Scientist: A phenylalanine juts from a helix beside the groove of our target, a PDZ domain-containing protein from Dorylaimia. The binder is a nanobody, numbered sequentially along its chain.

Target: MSTTETVTVRMSRSDPSTIWGFRLHGGKEFSTPLVISKVTERSLSERAGLKEGDQVVSISGRSAASMFHKEAQEAIFACGDNVELVVQRY

Starting nanobody: QVQLQESGGGLVQAGGSLRLSCAASGSSISDYFAGWYRQAPGKQRELVAAISGLGYTAYANSVKGRFTISRDNAANTVYLQMNSLKPEDTAVYYCNVSDDMLIPDGEEYWGQGTQVTVSS

Predicted starting complex, target first:
């Protein structure tokens, strides 16, 4: 049985022009979980503790389990300047 | 492949209004994130406003309450309504569409820009 850790990552930015600094992969249409596939060095995401391989469980309170990839992008965009990701980390 | 053509720029007095249009051709942009950026001489290009495929919007702090981004997917067009214009808004305004706004290594397209000049 794999050991997993649930991590809550909270990020804030002062302006929409600041990128969060992560790439998202997967989604319902690909029959794969939503996963953080890259974290940009020295970004808000790296400083907040997001890591490559993190499986996204929720986006600011919305379950990500059945989201299409674009749905997840829309959900993050809709959060504005304050994003909370709940992830599972192996 | 998407081509973007901006229009609606020009010279306007401070306090005035302009409406920019960005017409897309080649493919539908209805699923793209769209945005307006601006670049003043000697400055880096900066985000002004963005709109998601579902219609969520974001605005730079310097334009909140004065500018409104919108889209008309049937017309394949994105708009920027600019009210209460200030000399500081003088710049070339560029339209952008992108399939991913999280890390900008996805597919994206830019227009050639339209000049906006606000006189005092």
């Amino acid at each position: 049985m794999s050991t997993t850790e649930t991590v809550t990552v909270r990020m804030s930015r002062s302006d929409p022009s600041t990128i969060w600094g992560f790439r998202l992969h997967g989604g319902k249409e690909f029959s794969t979980p939503l996963v953080i596939s890259k974290v940009t060095e020295r970004s808000l995401s790296e400083r907040a503790g997001l890591k490559e391989g993190d499986q996204v469980v929720s986006i600011s309170g919305r379950s990500a389990a059945s989201m299409f990839h674009k749905e997840a992008q829309e959900a993050i965009f809709a959060c504005g300047d304050n994003v909370e990701l709940v992830v599972q980390r192996y | 492949q998407v081509q973007l053509q901006e229009s609606g720029g020009g010279l306007v007095q401070a306090g005035g209004s302009l409406r920019l249009s960005c017409a897309a051709s080649g493919s539908s942009i209805s699923d793209y994130f769209a945005g307006w950026y601006r670049q003043a001489p000697g400055k880096q290009r900066e985000l002004v406003a963005a709109i998601s495929g579902l219609g969520y919007t974001a605005y730079a702090n310097s334009v909140k309450g004065r500018f409104t981004i919108s889209r008309d997917n049937a017309a394949n067009t994105v708009y920027l309504q600019m009210n209460s214009l200030k000399p500081e808004d003088t710049a070339v305004y560029y339209c952008n569409v992108s399939d991913d706004m999280l890390i900008p290594d996805g597919e994206e397209y830019w227009g050639q820009g339209t000049q906006v000049t606000v006189s005092s």

Colleague: All structures and binding effects here are model predictions, not experimental findings. That residue is the target's Phe77. Each candidate is compared with the template, the best design so far.

Scientist: What about the nanobody's phenylalanine 33 to leucine, serine 52 to phenylalanine and methionine 101 to valine?

Colleague: They are predicted to impair binding severely. In the template, all three, one from each CDR, lie against the target's Phe77, and Ser52 hydrogen-bonds to its Glu74. Phenylalanine cannot make that bond, but no reliable complex emerges to examine.

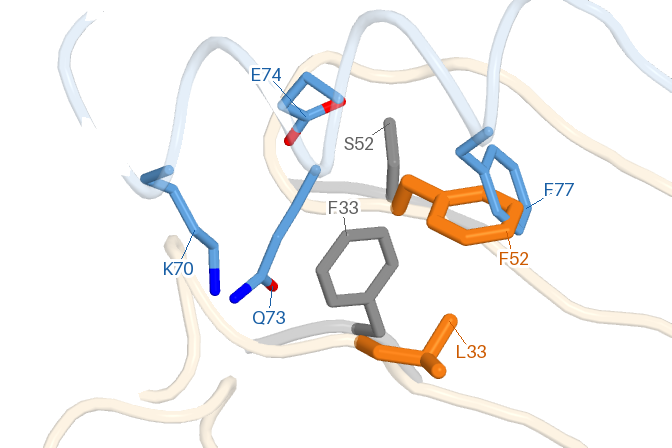
Positions 33 and 52 on the template's pose near Glu74 and Phe77, with old side chains gray, new ones orange and target residues blue. The close-ups each come from a single predicted structure, whose polar contacts are dashed; some don't hold up in repeat predictions, and the text doesn't count them.

Scientist: And serine 52 to alanine, with aspartate 100 to glutamate?

Colleague: This candidate underperforms badly in silico, again without a dependable pose. CDR3's Asp100 only grazes the target's Gln73, so I suspect the missing serine hydroxyl.

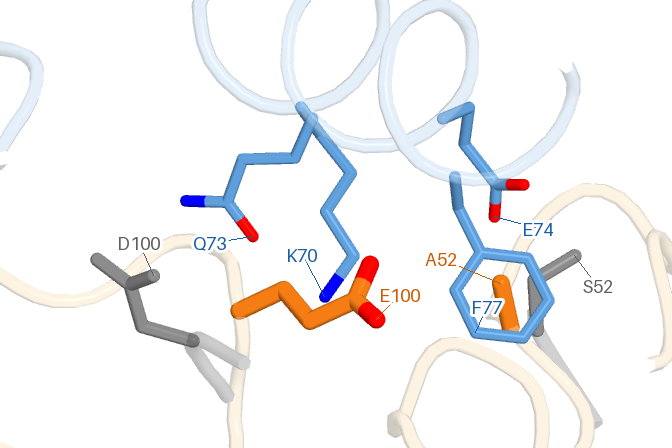
Ala52 and Glu100 on the template's pose, near target Gln73, Glu74 and Phe77.

Scientist: In CDR3, isoleucine 103 to threonine and glycine 106 to proline?

Colleague: The pair is predicted to improve binding greatly and becomes the template. Thr103 touches the target's strand more lightly than isoleucine, while the binder's Leu102 gains backbone hydrogen bonds to target Gly21 and Phe22, and Asp99 gains one to Gln73. Pro106 makes no lasting contact but may stiffen the loop.

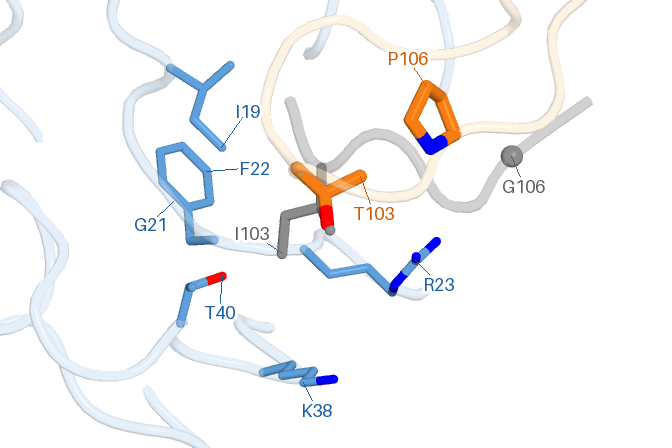
Thr103 and Pro106 with target Gly21, Phe22 and Arg23.

Scientist: How do alanine 58 to tyrosine, aspartate 99 to serine and threonine 103 to glutamate fare?

Colleague: They underperform heavily in silico, leaving the pose uncertain. CDR2's Ala58 sits against the target's Pro16 and Phe77, where tyrosine may not fit, though either CDR3 mutation could also be responsible.

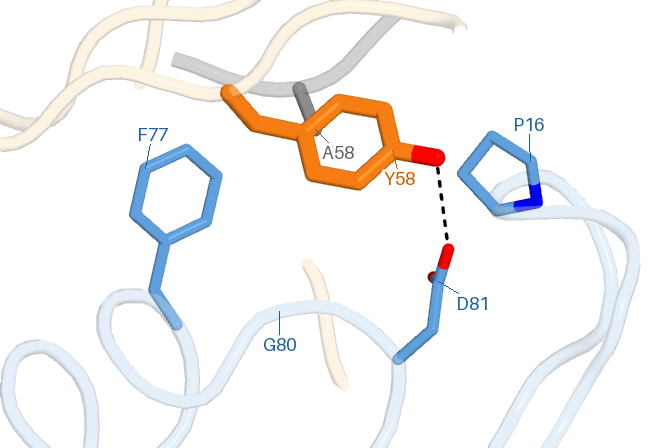
Tyr58 with target Pro16 and Phe77.

Scientist: In CDR2, serine 52 to glutamate, glycine 53 to tyrosine and threonine 57 to isoleucine?

Colleague: These are predicted to impair binding sharply. Positions 52 and 53 give up their hydrogen bonds to the target's Glu74, and the nanobody docks differently, with Glu52 by target His25 and Tyr53 on Arg23. Repulsion between the glutamates may contribute.

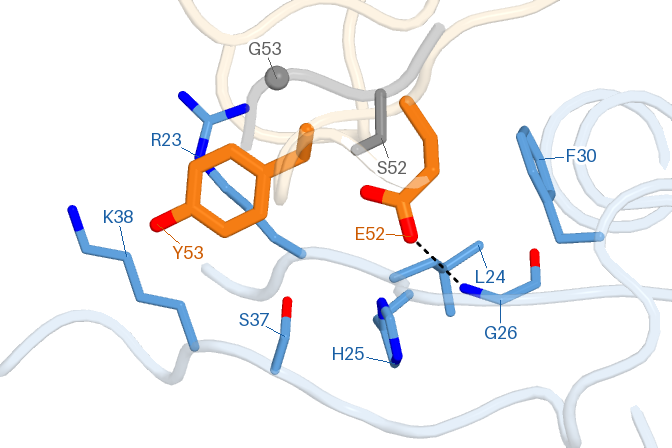
Glu52 and Tyr53 near target Arg23 and His25, with the old binder overlaid on the new pose.

Scientist: Alanine 50 to leucine, plus leucine 102 to phenylalanine?

Colleague: That candidate outperforms the template in silico and replaces it. Phe102 keeps the backbone bonds and trades the target's Leu24 for Trp20, Gln73 and Phe77, still touching Phe22 and Ile76. The ring probably fills this largely hydrophobic pocket better. CDR2's Leu50 stays on Phe77, while framework Asn61 loses its bonds to target Ser14 and Asp15.

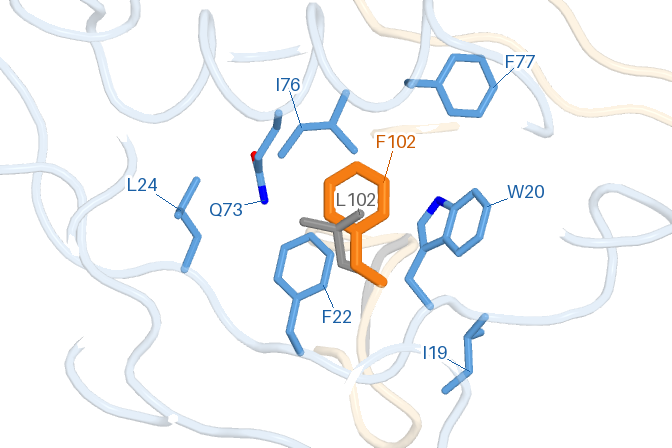
Phe102 among target Trp20, Phe22, Ile76 and Phe77.

Scientist: What happens with serine 52 to glutamine, leucine 54 to tyrosine and aspartate 105 to isoleucine?

Colleague: They are predicted to impair binding greatly, and no credible pose results. The template's Ser52 and Leu54 both hold the target's Glu74, and Asp105 in CDR3 meets Arg23, so two polar anchors are altered together.

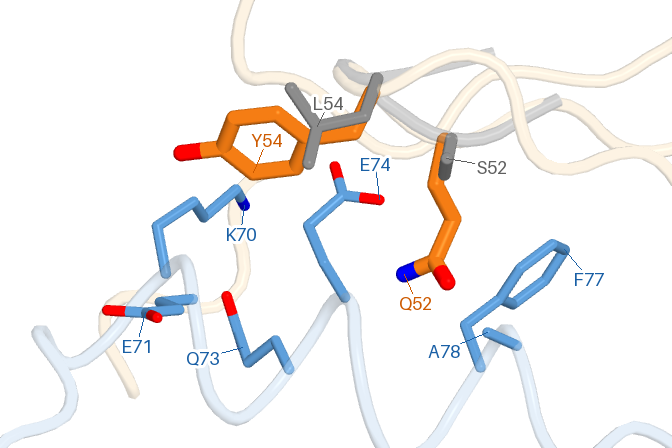
Gln52 and Tyr54 on the template's pose, near target Glu74 and Phe77.

Scientist: Glycine 53 to alanine, with phenylalanine 102 to leucine?

Colleague: This underperforms by a wide margin in silico. Ala53 preserves the backbone bond to the target's Glu74, whereas Leu102 gives up Trp20, Gln73 and Phe77. That points to the ring, although alanine might strain the CDR2 turn.

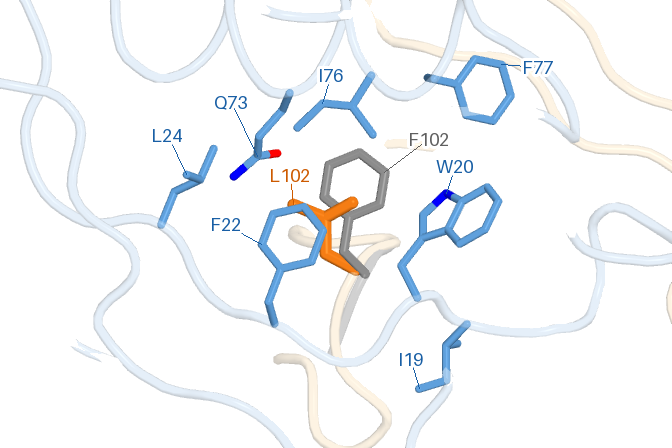
Leu102 with target Trp20, Phe22, Leu24 and Phe77.

Scientist: Tyrosine 56 to serine, alanine 58 to valine and threonine 103 to lysine?

Colleague: The combination is predicted to impair binding substantially. In CDR2, Ser56 loses the target's Ala78, though Val58 reaches Phe77. Lys103 drops threonine's hydrogen bond to target Arg23, perhaps repelled by its like charge, and the binder's Phe102 slips off Phe77.

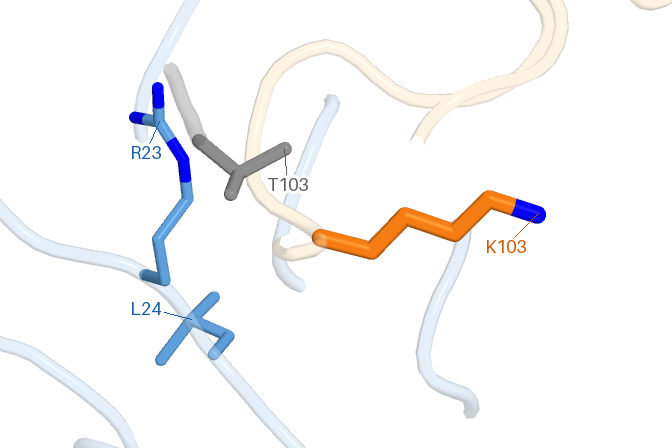
Lys103 near target Arg23 and Leu24, with the old binder overlaid on the new pose.

Scientist: Aspartate 31 to glycine, leucine 50 to alanine and glycine 55 to leucine?

Colleague: These are predicted to improve binding and form the new template. Ala50 still touches the target's Phe77, and the binder's Asn61 regains its bonds to Ser14 and Asp15, perhaps because the smaller side chain lets the framework settle. CDR1's Gly31 loses a backbone bond to target Lys70, and CDR2's Leu55 has no persistent contact, so credit is uncertain.

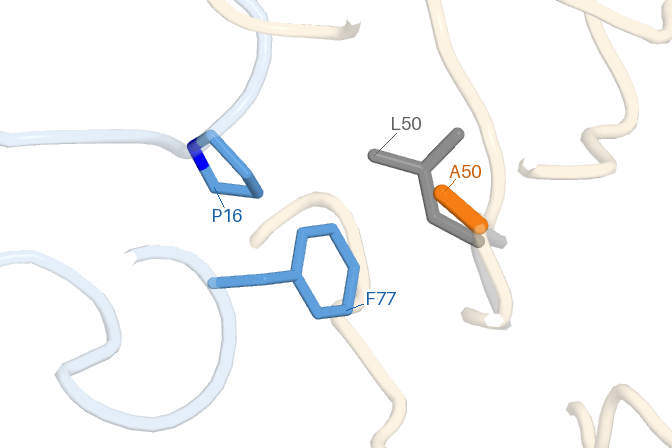
Ala50 with target Pro16 and Phe77.

Scientist: Methionine 101 to tyrosine and proline 106 to leucine?

Colleague: In silico, they underperform markedly. Tyr101 rests on the target's Phe77, which methionine only brushed, but Phe102 loses Trp20 and its backbone bond to Gly21. Either added bulk or the missing proline could unseat CDR3.

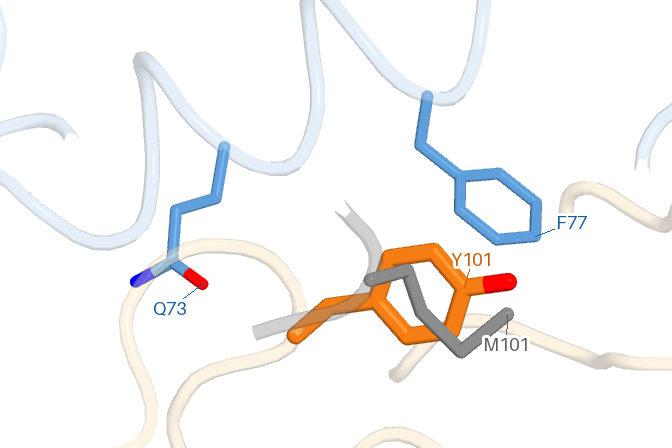
Tyr101 with target Gln73 and Phe77.

Scientist: Glycine 31 to aspartate, serine 52 to arginine and aspartate 100 to histidine?

Colleague: They are predicted to impair binding severely, with no trustworthy pose. Earlier templates carried Asp31, and Asp100 only skims the target. Arginine could complement the target's Glu74 in charge, but may be too long for serine's place.

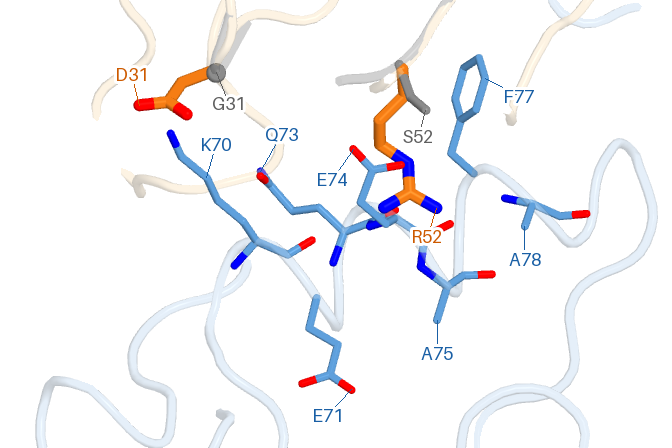
Asp31 and Arg52 on the template's pose, near target Lys70, Glu74 and Phe77.

Scientist: Phenylalanine 33 to histidine, with tyrosine 56 to arginine?

Colleague: This pair underperforms strongly in silico. Arg56 gains a salt bridge to the target's Glu74, but His33 leaves Phe77, the binder's Leu47 and Ala58 leave Pro16, and Phe102 loses its backbone bond to Phe22. The charge pair apparently cannot compensate.

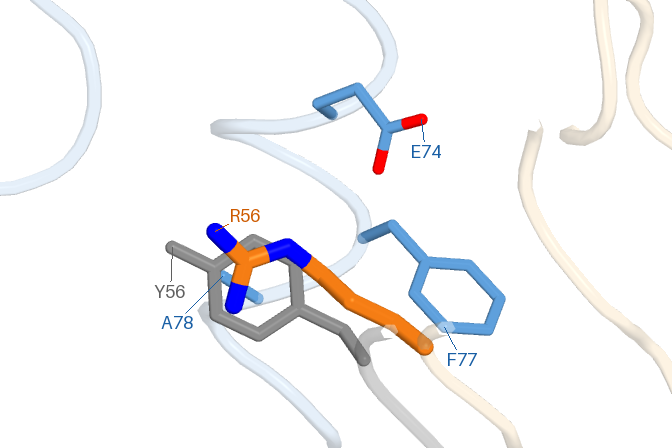
Arg56 with target Glu74, Phe77 and Ala78.

Scientist: Tyrosine 56 to methionine, phenylalanine 102 to serine and proline 106 to aspartate?

Colleague: These are predicted to impair binding greatly. Met56 retains tyrosine's partners, but Ser102 keeps only the target's Gly21 and Phe22, probably leaving the pocket underfilled. Further along CDR3, Pro104 loses target Thr40.

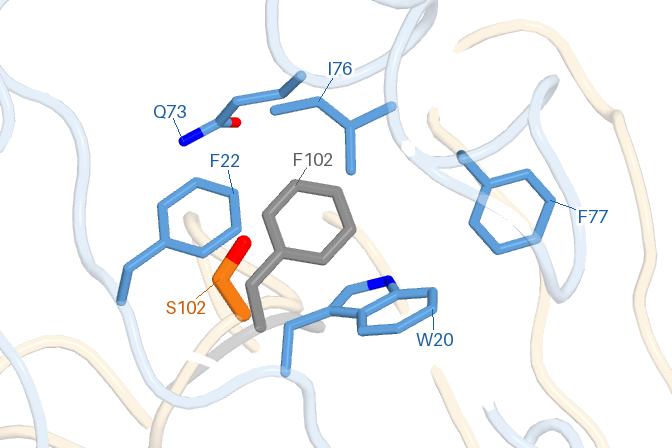
Ser102 with target Trp20, Phe22, Ile76 and Phe77.

Scientist: Serine 52 to isoleucine, glycine 53 to serine and alanine 58 to serine?

Colleague: The candidate underperforms drastically in silico, and its pose is unresolved. Isoleucine cannot replace serine's hydrogen bond to the target's Glu74, and Ser58 would bring a polar group against Pro16 and Phe77.

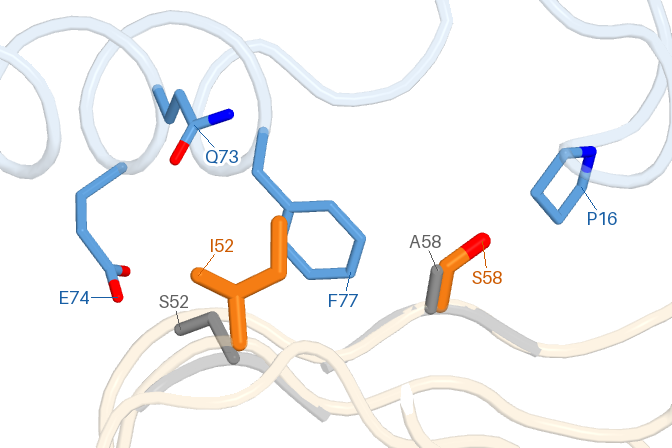
Ile52 and Ser58 on the template's pose, near target Pro16, Glu74 and Phe77.

Scientist: Alanine 58 to leucine and threonine 103 to glutamine?

Colleague: They are predicted to impair binding considerably. Leu58 additionally reaches the target's Gly80, and Gln103 hydrogen-bonds to Arg23 and Thr40. However, the binder's Pro104 loses Thr40, and Asp105 loses its salt bridge and backbone bond to Arg23. Glutamine may displace its neighbours.

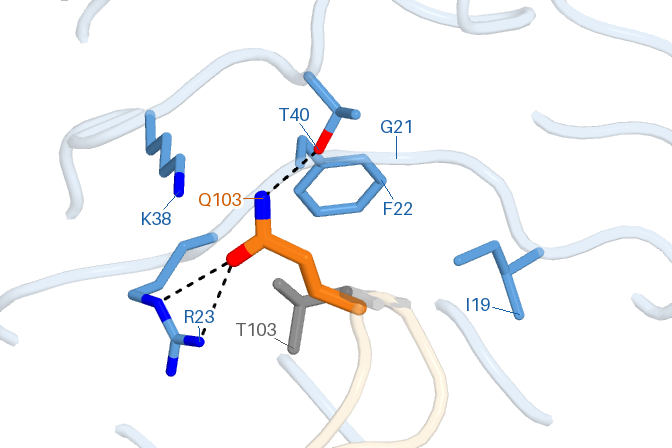
Gln103 with target Phe22, Arg23 and Thr40.

Scientist: Tyrosine 56 to histidine, threonine 57 to isoleucine and tyrosine 59 to phenylalanine?

Colleague: Predicted binding is essentially unchanged, so the template stays. His56 keeps a ring on the target's Phe77 and Ala78 and adds a hydrogen bond to Glu74. CDR2 positions 57 and 59 remain peripheral.

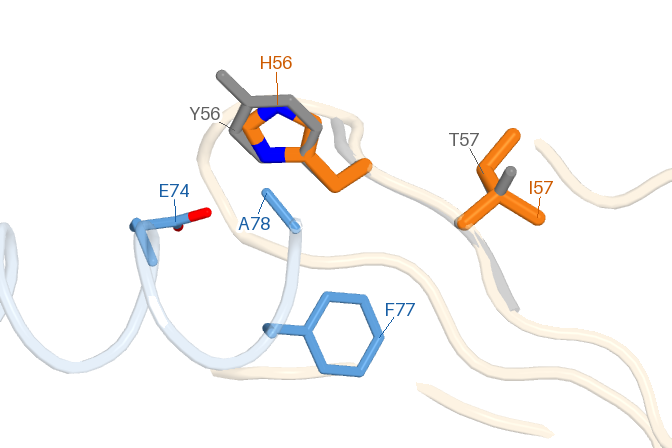
His56 and Ile57 with target Glu74, Phe77 and Ala78.

Scientist: Which design comes out best?

Colleague: The current template, which far outperforms the start in silico and has a confidently predicted interface. It carries Gly31, Leu55, Phe102, Thr103 and Pro106.

Final nanobody: QVQLQESGGGLVQAGGSLRLSCAASGSSISGYFAGWYRQAPGKQRELVAAISGLLYTAYANSVKGRFTISRDNAANTVYLQMNSLKPEDTAVYYCNVSDDMFTPDPEEYWGQGTQVTVSS

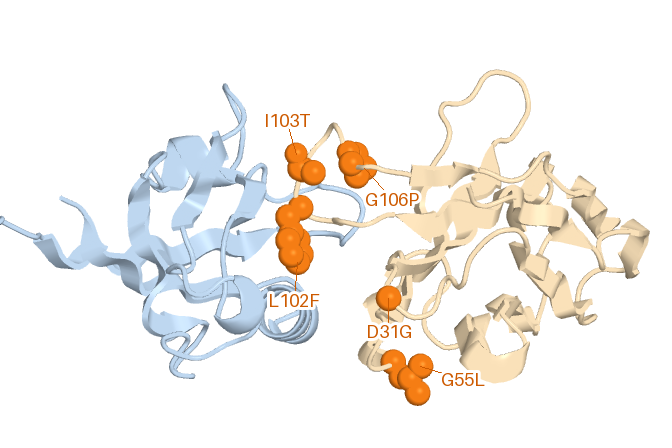
The final complex, target pale blue and binder pale orange, with side chains that differ from the start as orange spheres.

Scientist: What does this target want from a binder?

Colleague: The predictions favor phenylalanine at binder position 102, set among the target's Trp20, Phe22, Ile76 and Phe77, with its backbone bonded to Gly21 and Phe22. Compact Thr103 and acidic Asp105 suit target Arg23, and Pro106 may support that loop. Around target Phe77, they favor rings at binder positions 33 and 56 and alanines at 50 and 58, while Ser52 and the backbone of 53 and 54 hold Glu74.

They argue against replacing Ser52, shrinking 102, enlarging 58 or lengthening 103, and against new contacts that cost established ones. Since mutations always come in groups, each single-position preference remains an inference.